The target was the Extensin-like C-terminal domain-containing protein.

Target sequence: MKIVMKRALTLGLGTLALAGCSVLPNGSPQRDSHDSRNTASSSRISNSAPIVRRGAEAQCLAQLGAAGAQFDALPDRYADHGCSTLNTVQMHALQGDYGRFEVGNLGPVTCPVSTAFAAWARYGVDRAARQVFGVPIQSIQTMGSYSCRNVAGTGRRSAHASADAIDVGGFVLSDGTRISVHSGWNGSSKEREFLRTVQRSACLRFGTVLGPDYNAAHRDHFHVEGVSSGSSYCR

Starting minibinder sequence: RKEEILEALAALPDTDEGMEIHKYAIRAVHRYLHRDNHHGGLSEEEYEAAEEMLRGAEELWVAARERRERQQ

Here is the predicted structure of the unmutated complex.
Amino acid sequence: MKIVMKRALTLGLGTLALAGCSVLPNGSPQRDSHDSRNTASSSRISNSAPIVRRGAEAQCLAQLGAAGAQFDALPDRYADHGCSTLNTVQMHALQGDYGRFEVGNLGPVTCPVSTAFAAWARYGVDRAARQVFGVPIQSIQTMGSYSCRNVAGTGRRSAHASADAIDVGGFVLSDGTRISVHSGWNGSSKEREFLRTVQRSACLRFGTVLGPDYNAAHRDHFHVEGVSSGSSYCR
Amino acid sequence: RKEEILEALAALPDTDEGMEIHKYAIRAVHRYLHRDNHHGGLSEEEYEAAEEMLRGAEELWVAARERRERQQ
């Protein structure tokens, strides 16, 4: 407990010090954020108060935009029962090598996980589709992100309860081919190769990746959660 | 310790920087607890204590946000 909270407070204080240092030639934070978003809808929200991000949160939004994602930043929200959406975005489209594609049924996701997801979608999924099937990705079909619930069969909070997880159920390729995790995991040789390649790529980018071999509850999707910090819990 | 950590969060100023530190701490505890679901390192008592601390931190964050809104 002390280690986690001391690290959180130290990281917070360290982040402030670093943010302070990077803001000391103080002509950049507003201009850099403002200039990078002057034409994109990603920084616009039709709420009563503007969404202003600073420091590491603003840097994360800039990274997501530089990756070619189309998104809106969402207000911070806390719900009873330990559910929250803090520093989240709504992603609308992601960049592949040959163009943008949509992500289906995706709700709020924390910015750091969104950044990992955008990279995975392009460098793991889109490229695996071209390698295995010879065509790029058209869309990624998710089974959602934010959900105020516990881990199935337990009394413990799910990462979905803090918008820090995405469930991915399938993929549509540009030629209309549909690959679901459920039917494809033990399907044709190309489906098996593609889905294993995609999971291995996810394990380089997310902190936790649970797939069909983990347990029966995951037989129809990949659960991706958090951002890798050098290693991943990959099952 | 829980009391020390919650006291530090309560002492944060209601500025943009203070609110950012608060959110960062809440998210760090979330990540810690979520990772433990797969690794199983915490006892049930330790997990419950961390969740209770998380609830306290979230309540302090909500209270701080409400104070900022009233001061406008």

All structures and outcomes below were computed, and none was confirmed by experiment.

## Variant 1: Arg1

This variant carried glycine in place of the binder's Arg1. The predicted verdict was a greatly improved binder. Neither residue made steady contact with the target, so local contacts did not explain the gain. Elsewhere, binder Glu20, Tyr47 and Glu58 gained hydrogen bonds, and like-charge approaches to target Glu57 and Arg157 disappeared. This variant became the parent.

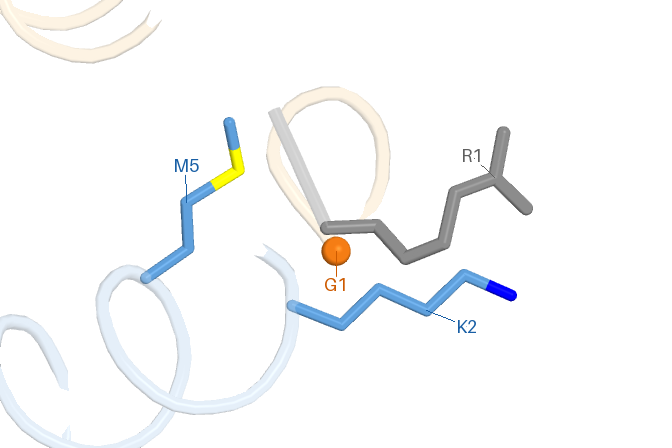
Glycine (orange) in place of binder Arg1 (gray), with target Lys2 and Met5 in blue. In every panel, a dashed line is a polar contact in that particular model; the text follows the consensus of the predictions, so the two can differ.

## Variant 2: Glu17 and His34

With glutamine in place of Glu17 and glutamate in place of His34, predicted binding worsened. Position 17 only grazed the target either way. His34 had packed against target Arg157, Ser158 and Ala159 and hydrogen-bonded to the Arg157 backbone. In a shifted pose, glutamate bonded to target Ser162 but lay near Asp164, where repulsion may have contributed to the loss.

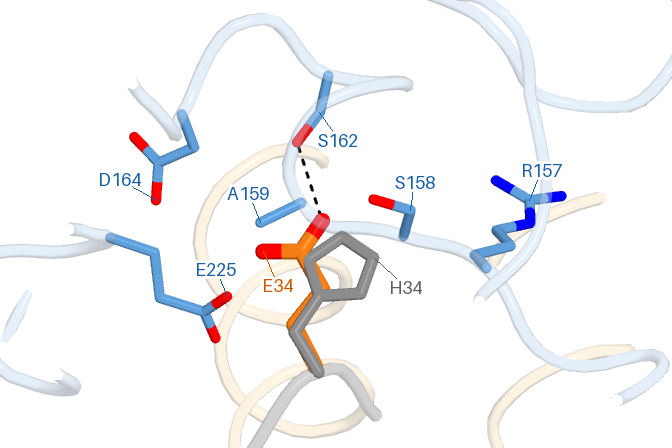
Glutamate in place of His34, with target Arg157, Ala159, Ser162 and Asp164.

## Variant 3: Tyr32 and His38

Leucine in place of Tyr32 and tyrosine in place of His38, both in the binder's second helix, favored modelled binding. Position 32 had no lasting contact before or after. The pose shifted, and Tyr38 gave up histidine's hydrogen bond to target Glu225, kept the packing against Thr208 and Tyr233, and reached Leu210. The larger ring may have suited this partly nonpolar patch, though its effect was not isolated. Both mutations entered the parent.

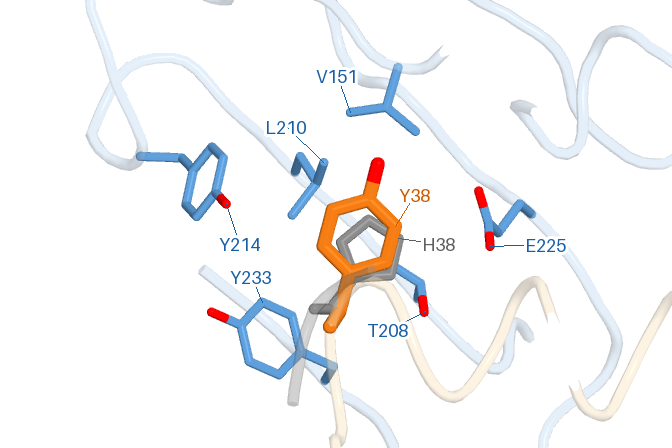
Tyrosine in place of His38, with target Thr208, Leu210, Glu225 and Tyr233.

## Variant 4: Leu32 and Trp61

Isoleucine in place of Leu32, with tyrosine in place of Trp61, was predicted to impair binding severely. Position 32 still made no steady contact. Trp61, on the third helix, had covered target Asp76, Arg77, Tyr78 and Leu86, whereas tyrosine reached only Leu86 in an altered pose. The smaller ring probably could not span this surface.

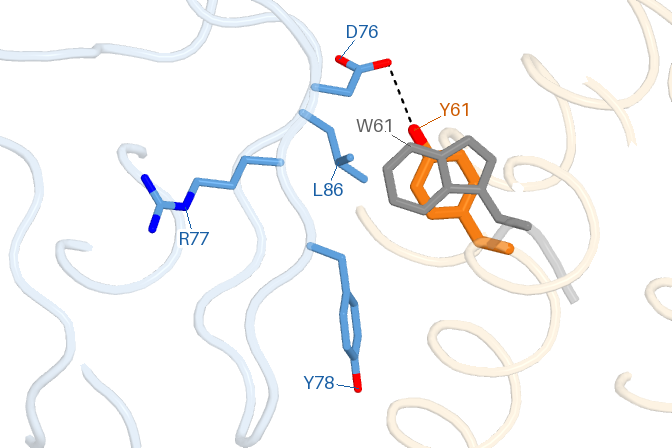
Tyrosine in place of Trp61, with target Asp76, Arg77, Tyr78 and Leu86.

## Variant 5: Glu3 and Asn37

Here aspartate stood in place of Glu3 and isoleucine in place of Asn37. The computed verdict was a greatly impaired binder. Neither acid at position 3 engaged the target. Isoleucine preserved the packing against target Arg156, but its nonpolar side chain could not supply asparagine's hydrogen bond to the Arg157 backbone, a plausible source of the loss.

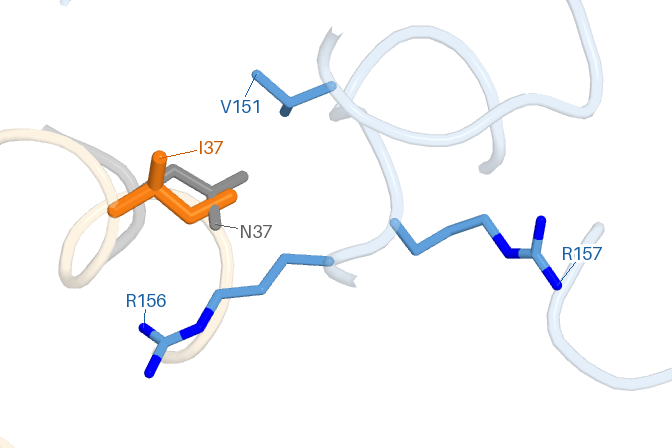
Isoleucine in place of Asn37, with target Val151, Arg156 and Arg157.

## Variant 6: Glu20 and Lys23

Modelled binding worsened with aspartate in place of Glu20 and leucine in place of Lys23. As the pose shifted, position 20 moved from target Arg54 to Gly55 and Ala56, hydrogen-bonding to the latter's backbone. Lys23 had formed salt bridges with target Glu57 and Asp76, while leucine merely rested against Glu57 and Leu86. The lost charge pairing may have outweighed the new contacts.

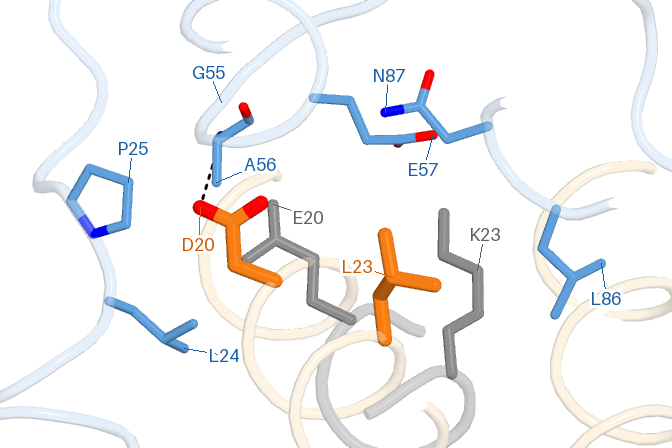
Aspartate in place of Glu20 and leucine in place of Lys23, with target Gly55, Ala56, Glu57 and Leu86.

## Variant 7: Glu46 and Leu54

Alanine in place of Glu46 and glutamine in place of Leu54, within the third helix, had a neutral influence on predicted binding. The pose moved, with Ala46 losing the contact with target Val4. Gln54 lay against target His81, where leucine had only brushed Gly82. These changes may have been minor or may have cancelled, and the parent was kept.

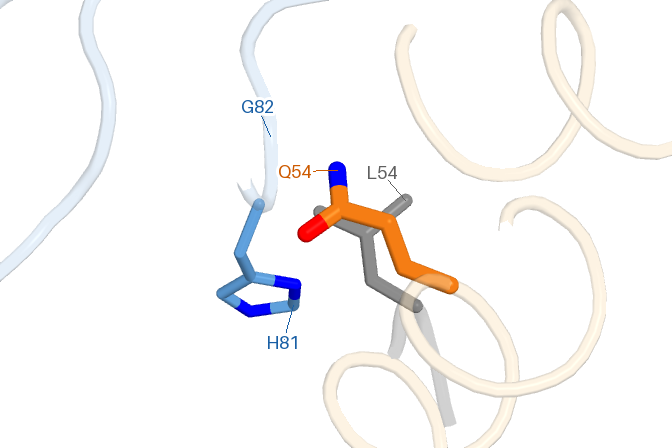
Glutamine in place of Leu54, with target His81 and Gly82.

## Variant 8: Glu17 and Ala49

Aspartate in place of Glu17, with serine in place of Ala49, made essentially no difference to computed binding. Asp17 gained a salt bridge to target Arg54, while Ser49 lost alanine's contact with target Met1. The added charge pair brought no net benefit in this combination, and neither mutation was retained.

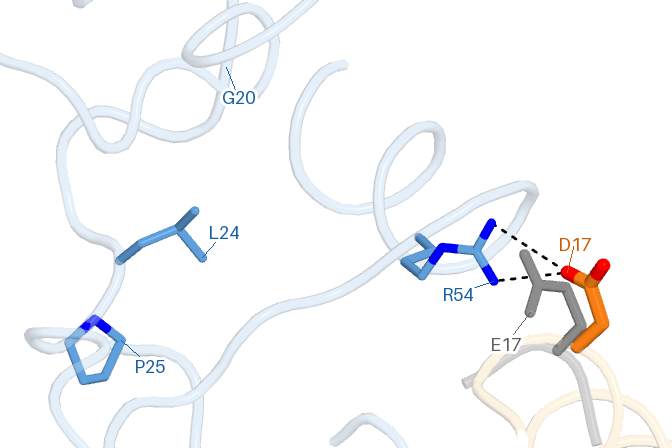
Aspartate in place of Glu17, with target Leu24, Pro25 and Arg54.

## Variant 9: Asn37 and Tyr47

This variant had aspartate in place of Asn37 and arginine in place of Tyr47. The prediction was a much poorer binder. In a shifted pose, Asp37 formed a salt bridge with target Arg156 but lost the hydrogen bond to the Arg157 backbone. Arg47 put a positive charge beside that same Arg156, where tyrosine had packed, and binder Asp36 lost its bridge to it. Either mutation could have been responsible.

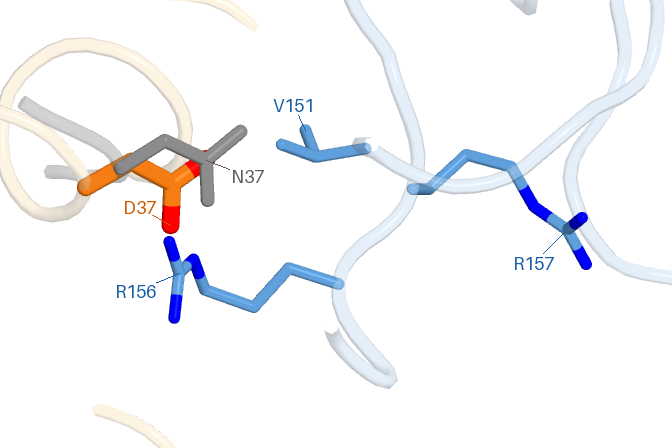
Aspartate in place of Asn37, with target Val151, Arg156 and Arg157.

## Variant 10: Tyr47

With only arginine in place of Tyr47, predicted binding worsened. The new side chain still packed against target Arg156, but like charges now met and the pose shifted. An aromatic ring can lie against arginine without that repulsion. The loss was smaller than in variant 9, suggesting that Asp37 had carried its own cost.

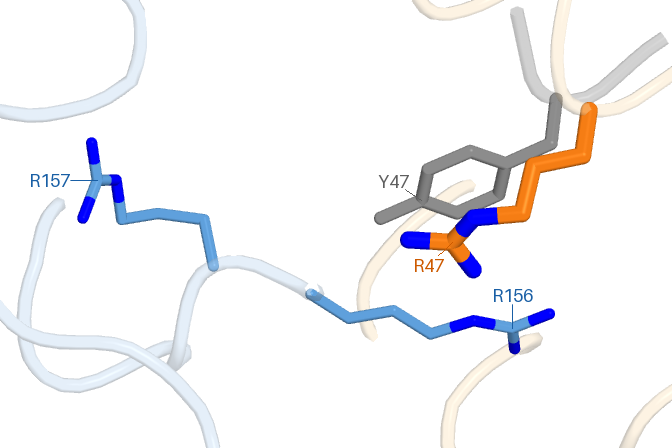
Arginine in place of Tyr47, with target Arg156 and Arg157.

## Variant 11: Tyr24

Alanine in place of Tyr24, in the second helix, was neutral for modelled binding. Tyrosine had no consistent partner on the target, and alanine only grazed target Leu16, so the ring appeared dispensable. The parent stayed unchanged.

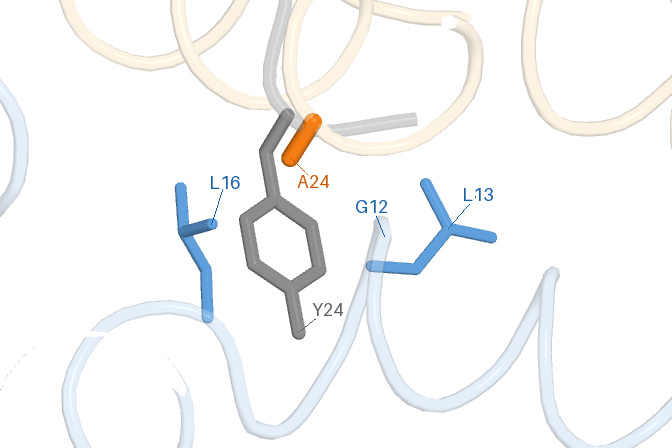
Alanine in place of Tyr24, with target Gly12, Leu13 and Leu16.

## Variant 12: Glu20 and Trp61

Leucine in place of Glu20, with phenylalanine in place of Trp61, was predicted to weaken binding greatly. Position 20 exchanged contact with target Arg54 for Glu57. Phe61, like tyrosine earlier, kept target Leu86 but lost Asp76, Arg77 and Tyr78. The repeated pattern pointed to a need for tryptophan's broad ring system, although position 61 was never changed alone.

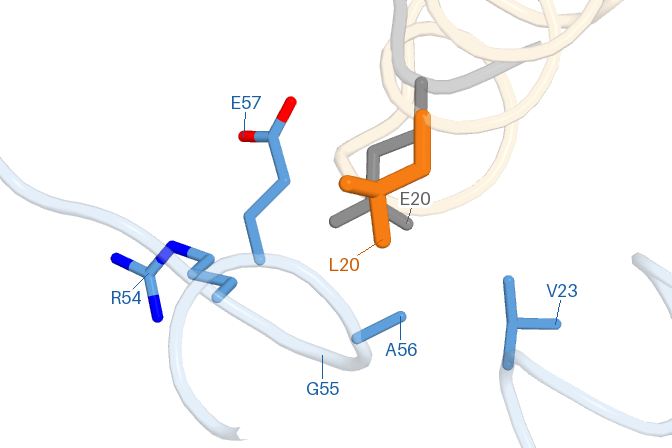
Leucine in place of Glu20, with target Arg54, Gly55, Ala56 and Glu57.

## Variant 13: Tyr24 and Asp36

Here glycine stood in place of Tyr24 and alanine in place of Asp36. The computed verdict was an improved binder. Position 24 made no steady contact either way, and Ala36 gave up a salt bridge to target Arg156, so direct contacts did not explain the gain. The benefit may have been indirect: binder Ile5 met target Met5, and binder His30 and His39 gained hydrogen bonds to the target's Ser84 backbone and Thr208, respectively. This variant became the parent.

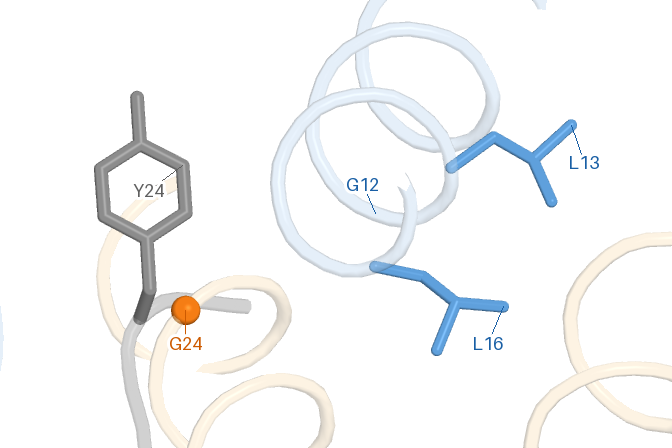
Glycine in place of Tyr24, with target Gly12, Leu13 and Leu16.

## Variant 14: Asn37

With aspartate in place of Asn37 as the sole mutation, predicted binding worsened sharply. A salt bridge to target Arg156 again replaced the packing on that residue and the hydrogen bond to the Arg157 backbone. Binder His30 also lost its bonds to target Ser84. Asparagine's amide can donate a hydrogen bond, which neither aspartate's nor isoleucine's side chain can, and this probably explained the preference.

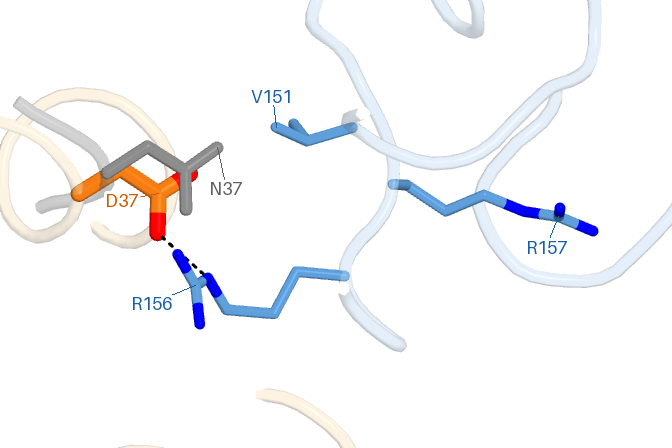
Aspartate in place of Asn37, with target Val151, Arg156 and Arg157.

## Variant 15: Lys23

Valine in place of Lys23, within the second helix, disfavored modelled binding. Valine kept the contact with target Leu86, but the salt bridges to Glu57 and Asp76 vanished and the pose shifted. Together with variant 6, this suggested that lysine's pairing with those acids outweighed its closeness to the target's positively charged Arg53.

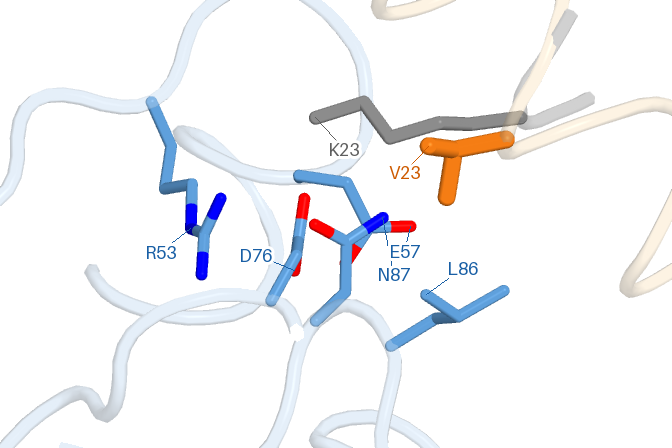
Valine in place of Lys23, with target Arg53, Glu57, Asp76 and Leu86.

## Variant 16: Gly1 and Ala36

Serine in place of Gly1, with aspartate in place of Ala36, was predicted to impair binding. Serine lost glycine's faint contact with target Met5. Asp36 restored the salt bridge to target Arg156, but binder His30 lost its contacts with target Gly82 and the Ser84 backbone. This mirrored variant 13 and suggested that alanine suited position 36 better, though neither variant isolated it.

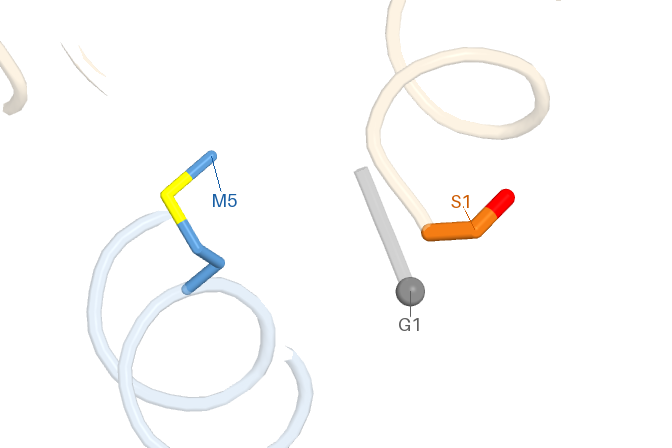
Serine in place of Gly1, with target Met5.

## Variant 17: Ile5

This variant carried alanine in place of Ile5, on the first helix. The predicted verdict was an equivalent binder. Isoleucine had rested against target Met5, and alanine met target Leu13 instead, so one nonpolar contact apparently served as well as the other. The parent was kept.

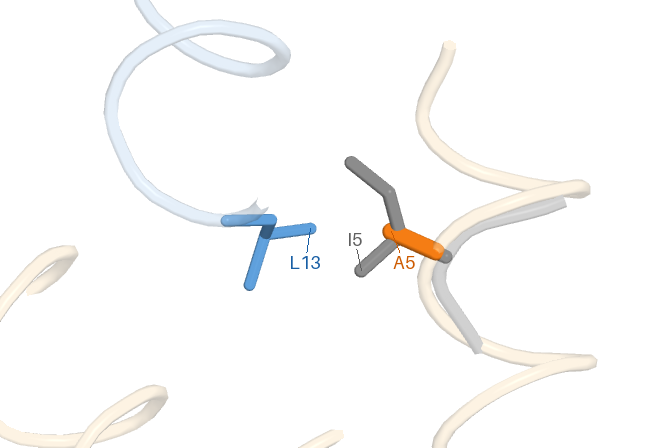
Alanine in place of Ile5, with the old binder laid onto the new pose and target Leu13 shown.

## The resulting design

The best design overall was variant 13, predicted to bind far better than the start. It had glycine in place of Arg1 and Tyr24, leucine in place of Tyr32, alanine in place of Asp36 and tyrosine in place of His38.

Final sequence: GKEEILEALAALPDTDEGMEIHKGAIRAVHRLLHRANYHGGLSEEEYEAAEEMLRGAEELWVAARERRERQQ

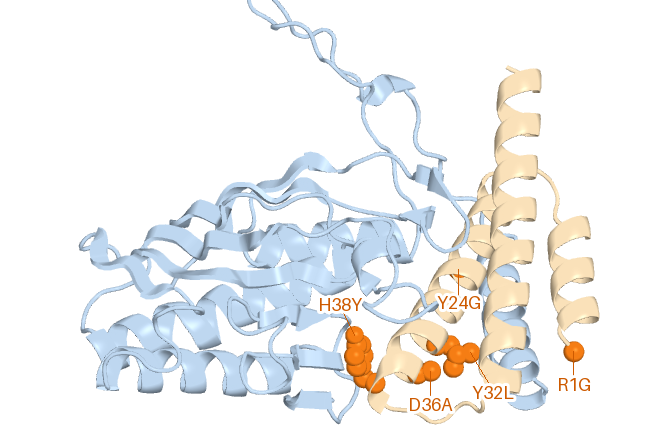
The whole final complex, with the target in pale blue, the binder in pale orange and the side chains that differ from the start as orange spheres.

## What the target wanted

The predictions favored an interface carried by the binder's second and third helices. Single mutations supported a positive lysine at 23 for target Glu57 and Asp76, an asparagine amide at 37 for the target's Arg157 backbone, and an uncharged tyrosine ring at 47 against target Arg156. Paired mutations suggested, less firmly, tryptophan at 61 across target Asp76, Arg77 and Leu86, tyrosine at 38 against target Thr208, Leu210 and Tyr233, and alanine at 36. Glycine was strongly favored over arginine at position 1, without a direct contact to explain it.

The predictions disfavored aliphatic residues at 23, aspartate at 37 and arginine at 47, and probably also isoleucine at 37, smaller rings at 61 and an acid at 34 near target Asp164. Adding salt bridges was not enough: around target Arg156 and Arg157, the models favored keeping the backbone hydrogen bond and packing over introducing another acid.